Swaps in a nanobody designed against an AcrIIA9 family protein

The target was a Cas9 inhibitor AcrIIA9 family protein from Lachnospiraceae.

Target sequence: MFDLFGEMTAEEINKTAEGLKNEGDTENVYALAKENGISKEFVEMYLQGDIPALCDAMTAAVGKLDVEMGEKDVKAYSRKIPAEPIVEYLKQKAMEDEAVAVKIREKGKSLAGCLKHVESEARKKVSREKPYLADAVVYRMARDYYMKEAVK

Starting nanobody, numbered sequentially along the chain: QVQLVESGGGLVQAGDSLRLSCAASGRTFSKYLMGWFRQALGKEREFVAVISRSGRSTYYTDSVKGRFTISRDNAKNTVYLQMNSLKPEDTAVYYCARVRGYGGTSFDDELFYNYWGQGTQVTVSS

The two are predicted to dock like this:
């Protein structure tokens, strides 16, 4: 995933879009947006000058999660840990808190990595006597994955 | 802090028209996209229409295209929904909403709206 432009922050997306727009390369503005989960309707508004940038930090985070939902690794982990409720939670947190949004777009962080982390942490906490986890505990595990400092 | 107050709802007969208004507080109204959603009894709230900051671009859910028109008056901090050829299926509470920013996946997702009015009831009898 992210084959055309690589992993990008919201700022990098917007700088790239500005450069492409200034060169008249509208085809690649649409390609950039598609790869990053930004609708063509927002591209049209951007090219018309009706919005000042292609995305912001919060909407870029949601777009990344949407694109990542289609990845094979995410689908594989969904059989063990349902991805959709976790993604809905993360989208809500990204739209509430820019710091969360920035971390979702941090290079090296991925939804597949998040689900792997949640699976690993959940396995540590379940037992024969307590075979379930509250949804809130699972969601906190997912948030914690993103909020940790990346290891270089 | 923004407040959105809808008005203009009521009871009408099929084929009638209504015009909803949404008055917005604050000094930044013209900087935001504005939308309308509706919620029928027992259903999820659904997207109706959205309008760009300038009013130049509008988008509608398929079931209202050609019948409903969204517009705005930035001098009056007001967004409108002109509803023509009303059907019983249009019966719902109608909500005005403000788009948080830009660059989302879709205009029809409530996630991207951060301020909501209290709603106004529209009832269309057959």
């Amino acid at each position: 995933m992210f084959d055309l432009f690589g992993e990008m922050t919201a700022e990098e997306i917007n700088k790239t879009a500005e450069g492409l727009k200034n060169e008249g390369d509208t085809e690649n503005v649409y390609a950039l947006a598609k790869e990053n989960g930004i609708s063509k309707e927002f591209v049209e508004m951007y090219l018309q000058g009706d919005i000042p940038a292609l995305c912001d930090a919060m909407t870029a985070a949601v777009g990344k999660l949407d694109v990542e939902m289609g990845e094979k690794d995410v689908k594989a982990y969904s059989r063990k840990i349902p991805a959709e409720p976790i993604v809905e939670y993360l989208k809500q947190k990204a739209m509430e808190d820019e710091a969360v949004a920035v971390k979702i777009r941090e290079k090296g962080k991925s939804l597949a990595g998040c689900l792997k982390h949640v699976e690993s942490e959940a396995r540590k906490k379940v037992s024969r006597e307590k075979p379930y986890l509250a949804d809130a505990v699972v969601y906190r595990m997912a948030r914690d994955y993103y909020m940790k400092e990346a290891v270089k | 802090q923004v407040q959105l107050v809808e008005s203009g709802g009521g009871l009408v007969q099929a084929g009638d028209s209504l015009r909803l208004s949404c008055a917005a507080s604050g000094r930044t109204f013209s900087k935001y996209l504005m939308g309308w959603f509706r919620q029928a009894l027992g259903k999820e709230r659904e997207f109706v229409a959205v309008i760009s900051r300038s009013g130049r671009s509008t988008y509608y859910t398929d079931s209202v295209k050609g019948r409903f028109t969204i517009s705005r008056d930035n001098a009056k901090n007001t967004v409108y929904l002109q509803m023509n050829s009303l059907k019983p299926e249009d019966t719902a509470v109608y909500y005005c909403a403000r788009v948080r920013g830009y660059g989302g996946t879709s205009f029809d997702d409530e996630l991207f709206y951060n301020y909501w009015g209290q709603g106004t009831q529209v009832t269309v009898s057959s």

All structures and binding outcomes here were predicted by computation, and none was measured.

1. The first swap, G101D in CDR3, was predicted to bind worse than the starting design, which remained the baseline. Gly101 had only grazed target Asp56, and the aspartate merely brushed target Ile51 and Pro52. New polar contacts formed elsewhere, but binder Tyr102, Leu111 and Phe112 lost touch with target Ile51, Gln92 and Met95, respectively. Replacing the flexible glycine may have shifted the loop at the expense of its packing.

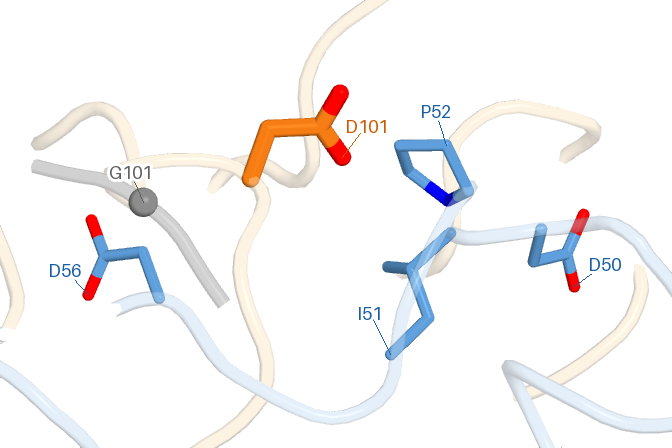
G101D near target Asp50, Ile51, Pro52 and Asp56, with the old side chain in gray, the new one in orange and target residues in blue. Each close-up shows one of several predicted models, with close polar atoms joined by dashes; some don't hold up in repeat predictions, and the text doesn't count them.

2. S52D+G103R+L111I had a strongly negative predicted effect. The complex could not be modelled reliably, so only the old contacts offered clues. Binder Ser52 had hydrogen-bonded to target Asp50, where an aspartate would bring like charges together, and arginine may have been too large to replace Gly103. No single swap could be blamed.

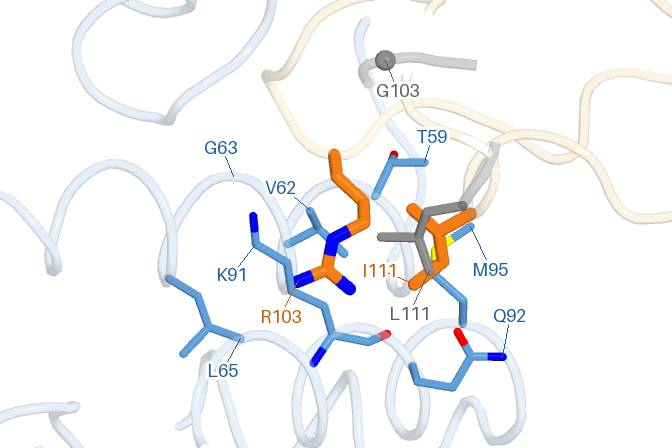
L111I and G103R superimposed on the baseline pose, with target Thr59, Val62, Lys91, Gln92 and Met95.

3. L33S+Y59R+G103S was expected to reduce affinity sharply, and no dependable binding mode emerged. Binder Leu33 and Tyr59 had both rested against target Met45. A small polar residue and a charged one plausibly made a poorer cover for that methionine, although the loss of Gly103 could also have mattered.

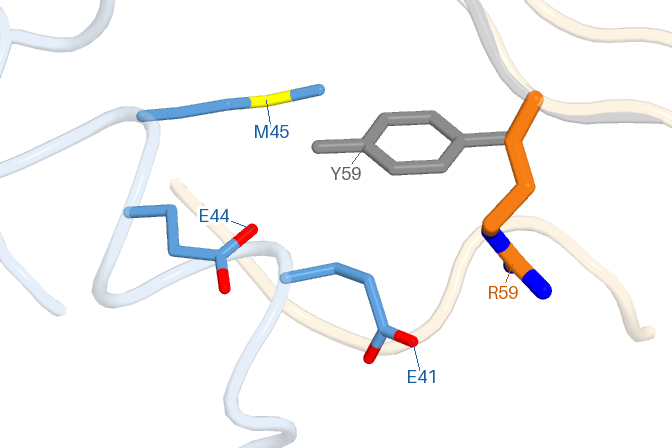
Y59R overlaid on the baseline pose, beside target Glu41, Glu44 and Met45.

4. With Y102E+L111Y, the nanobody was predicted to bind worse. Tyr102 had lain against target Phe42, Ile51, Pro52, Ala53 and Cys55, with a backbone hydrogen bond to Thr59, whereas glutamate kept only Pro52. Tyr111 gave up target Val62 but gained hydrogen bonds to Glu88. Removing an aromatic ring from a largely nonpolar patch seemed the likelier cost, though the swaps were not separated.

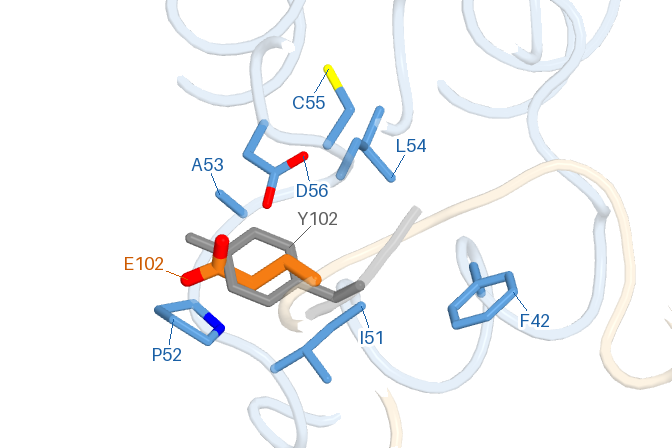
Y102E with target Phe42 and the stretch from Ile51 to Asp56.

5. For L111D alone, the predicted effect was strongly negative. Leucine had nestled among target Val62, Lys91, Gln92 and Met95, and the variant could not be placed with any certainty. Despite the nearby lysine, this site appeared to favor a hydrocarbon side chain over a short, charged one that is costly to remove from water.

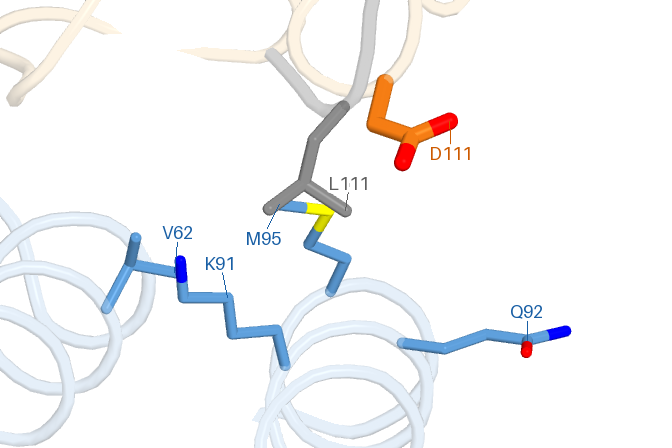
L111D among target Val62, Lys91, Gln92 and Met95.

6. S54Y+Y102M+L111Y was predicted to bind far worse, with no trustworthy model of the complex. The swaps removed the serine hydroxyl that bonded to target Asp50 and altered both of the binder's most broadly packed CDR3 side chains. Flexible methionine may have been a poor substitute for a flat ring, but its share of the loss was unknown.

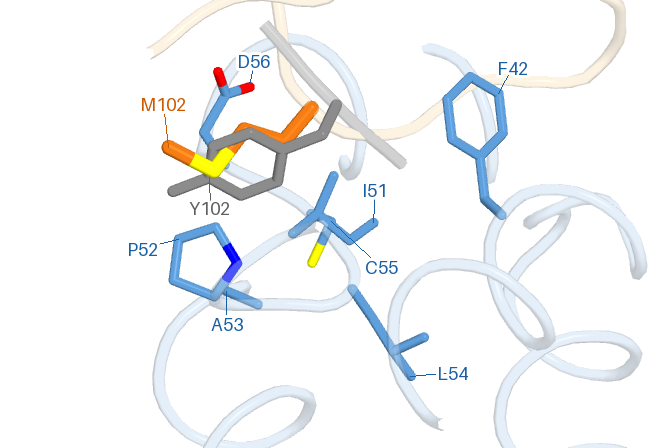
Y102M beside target Phe42, Ile51, Pro52, Ala53 and Cys55.

7. A large drop in affinity was expected from Y102N+T105Q. The variant's position on the target was uncertain. Asparagine probably could not cover the surface that Tyr102 had, and the longer glutamine may have disrupted the hydrogen bond between binder Thr105 and target Asp66.

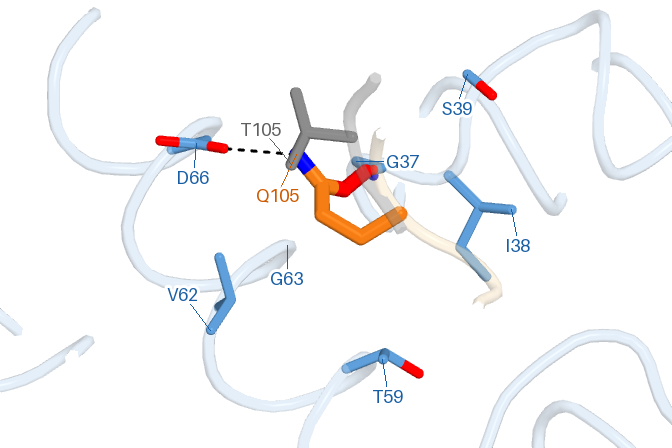
T105Q with target Gly37, Ser39, Val62 and Asp66.

8. T105D by itself was predicted to bind much worse and also gave no reliable structure. This step showed that binder position 105 was sensitive in its own right. Threonine can donate a hydrogen bond to target Asp66, whereas a charged aspartate cannot and would likely repel it.

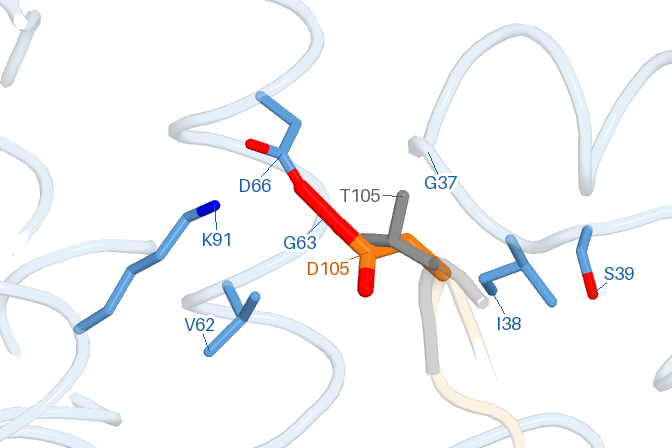
T105D near target Gly37, Val62, Asp66 and Lys91.

9. R53S+R56I in CDR2 left predicted binding essentially unchanged, so the starting design stayed the baseline. Ser53 hydrogen-bonded to the backbone of target Asp50 as arginine had, and residue 56 stayed at the fringe of target Gln48 and Asp50. Binder Phe112 lost contact with target Met95. Neither arginine seemed essential in this background, even beside an acidic residue.

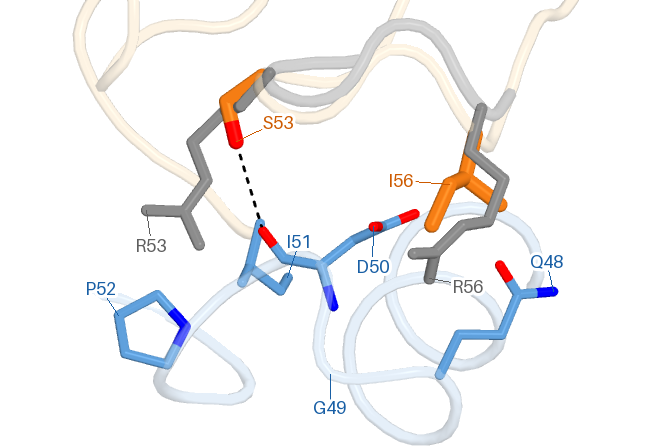
R53S and R56I along target residues Gln48 to Pro52.

10. S52G was expected to enhance affinity and became the new baseline. Serine had touched target Met45 and hydrogen-bonded to Asp50, while glycine hardly reached either. In exchange, the backbones of binder Arg53 and Ser54 gained hydrogen bonds to Asp50, and binder Leu33 met target Ile51. Removing the side chain apparently let CDR2 settle around the aspartate, which outweighed the lost bond.

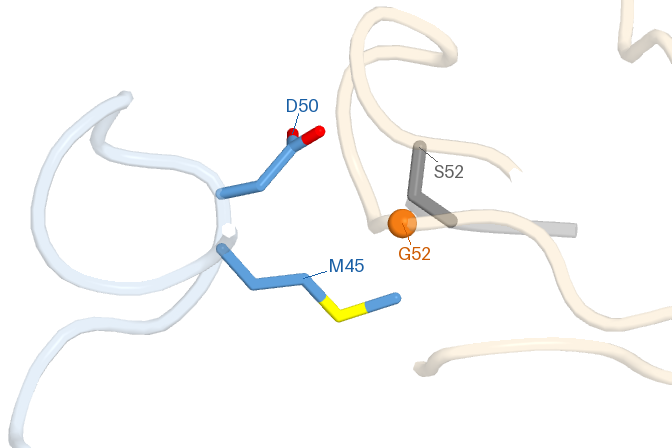
S52G next to target Met45 and Asp50.

11. Adding S54R+Y59F+N114D had a positive predicted effect, and all three swaps were carried forward. Arg54 lost serine's side-chain bond to target Asp50 but kept the backbone one, and binder Gly55 added its own. Phe59 traded a hydrogen bond to target Glu44 for packing against it, while staying on Glu41 and Met45. Binder Leu33 reached target Phe42, though binder Arg53 lost a bond to Asp50 and Phe107 left Met45. Residue 114 made no lasting contact in either form, and the gain could not be assigned to one swap.

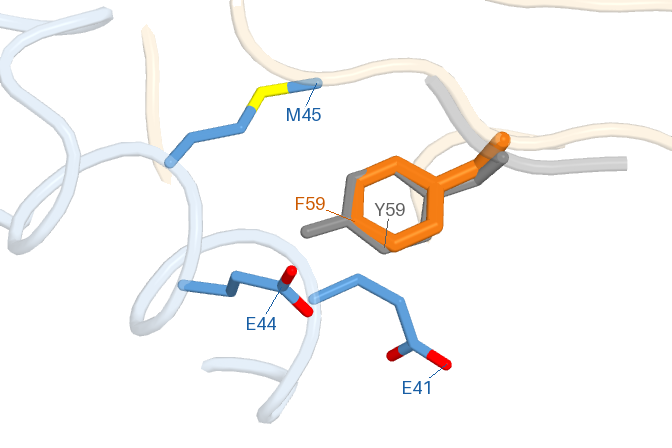
Y59F with target Glu41, Glu44 and Met45.

12. The predicted effect of G104A was neutral, and the baseline kept its glycine. Alanine preserved the backbone pairing with target Ser39, bonded further to that residue and touched Thr59. Binder Tyr102 also gained contacts, while Leu33 lost target Phe42. A methyl group evidently fitted here, but the added contacts brought no clear predicted benefit.

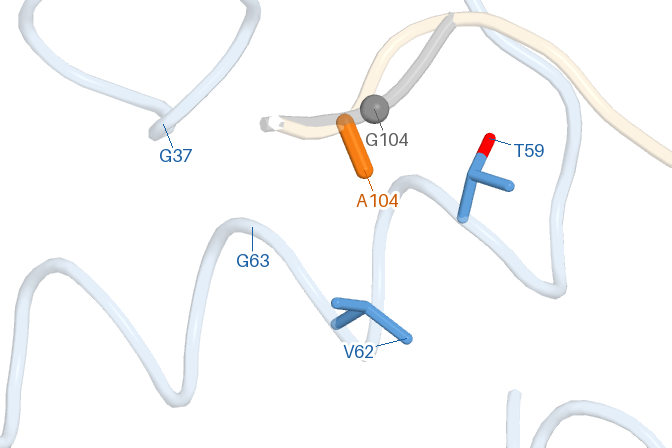
G104A amid target Gly37, Thr59, Val62 and Gly63.

13. R53M+F107V was predicted to bind better, and both swaps joined the baseline. Met53 retained arginine's contacts with target Asp50 and Pro52, reached Ile51 and added a backbone hydrogen bond to Asp50. Val107 still lay against target Glu41 and Phe42, although binder Thr105 lost target Gly37. A nonpolar chain may have suited the Ile51 and Pro52 surface better, but the valine could also have contributed.

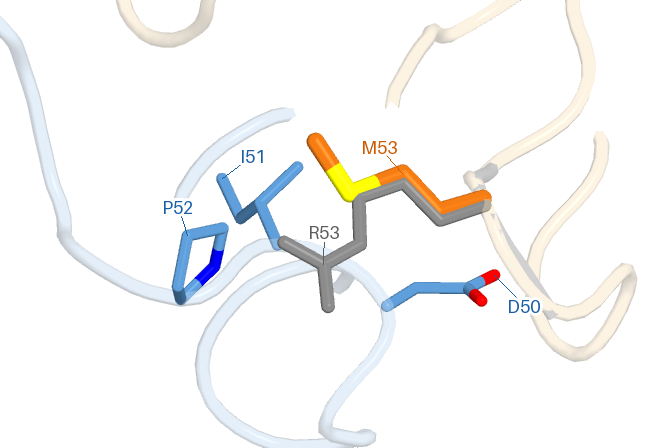
R53M against target Asp50, Ile51 and Pro52.

14. L33Q+G52A+R100Y was expected to reduce affinity greatly. Ala52 pressed against target Met45 and Asp50, and binder Met53 lost its hydrogen bonds and packing with Asp50. Gln33 no longer reached target Phe42, while Tyr100 kept arginine's partners, target Met58 and Met95. New backbone bonds from binder Gly103 did not compensate. Together with step 10, this suggested that a side chain at 52 obstructed CDR2, though the other swaps may have shared the blame.

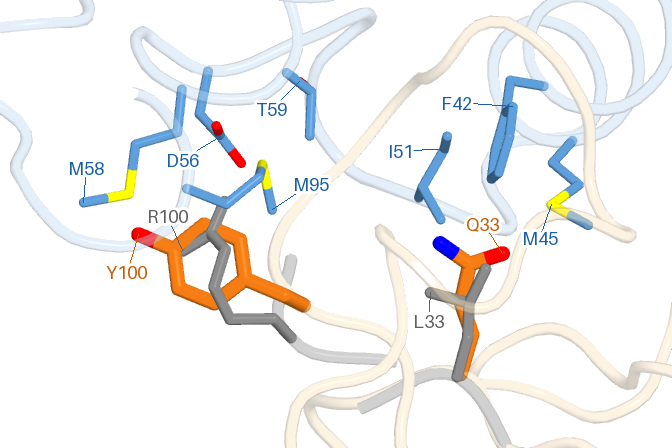
R100Y and L33Q with target Phe42, Met45, Ile51, Met58 and Met95.

15. G103L had a strongly negative predicted effect and was not kept. Glycine had lightly skirted target Ile38, Phe42, Ile51, Leu54, Cys55 and Thr59, yet leucine engaged only Phe42. Binder Tyr102 gained packing with target Thr59 but lost its backbone bond to Asp56, and CDR2 lost packing against target Gln48 and Asp50. The hydrophobic surroundings probably offered too little room for leucine, or the loop needed glycine's flexibility.

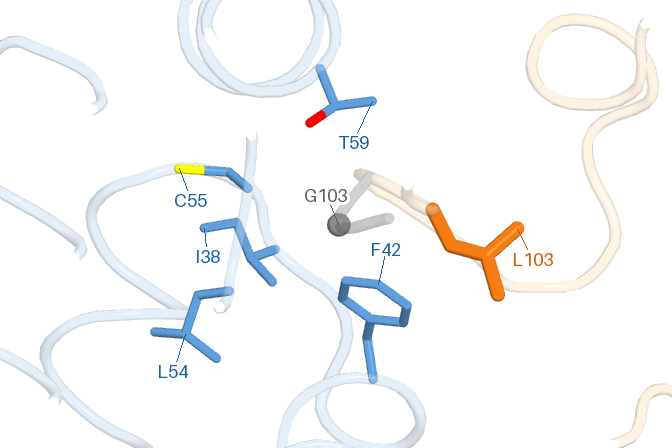
G103L among target Ile38, Phe42, Leu54, Cys55 and Thr59.

The best design overall came from step 13 and carried S52G+R53M+S54R+Y59F+F107V+N114D. It was predicted to bind far better than the start, with a confidently modelled interface.

Final sequence: QVQLVESGGGLVQAGDSLRLSCAASGRTFSKYLMGWFRQALGKEREFVAVIGMRGRSTFYTDSVKGRFTISRDNAKNTVYLQMNSLKPEDTAVYYCARVRGYGGTSVDDELFYDYWGQGTQVTVSS

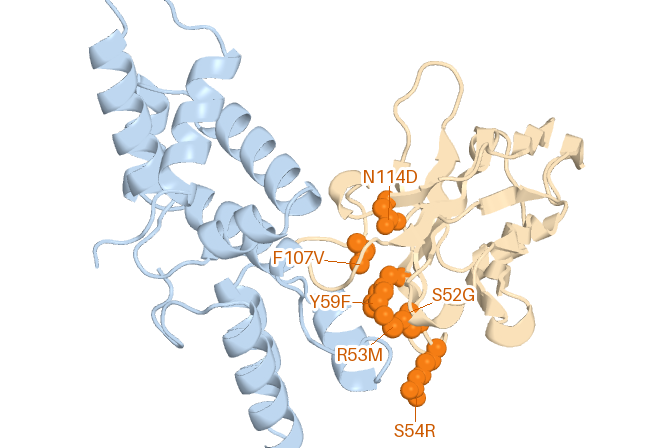
The whole final complex, with the target in pale blue, the nanobody in pale orange and side chains that differ from the start as orange spheres.

Against this target, the predictions favored a CDR2 that wraps target Asp50 in backbone hydrogen bonds from binder residues 53 to 57, apparently helped by glycine at 52. Around it, they favored nonpolar side chains (binder Leu33, Met53, Phe59 and Val107) over the target surface formed by Phe42, Met45, Ile51 and Pro52, although those positions were only varied in combinations.

In CDR3, the favored pattern was aromatic Tyr102 along target Ile51 to Asp56, glycine or alanine at 104 pairing with target Ser39, and Thr105 bonding to target Asp66. Hydrophobic Leu111 and Phe112 covered target Val62 and Met95. The predictions argued against aspartate at binder positions 101, 105 and 111 and against bulk at 103. Less directly, they also disfavored replacing Tyr102, making position 33 polar or restoring a side chain at 52.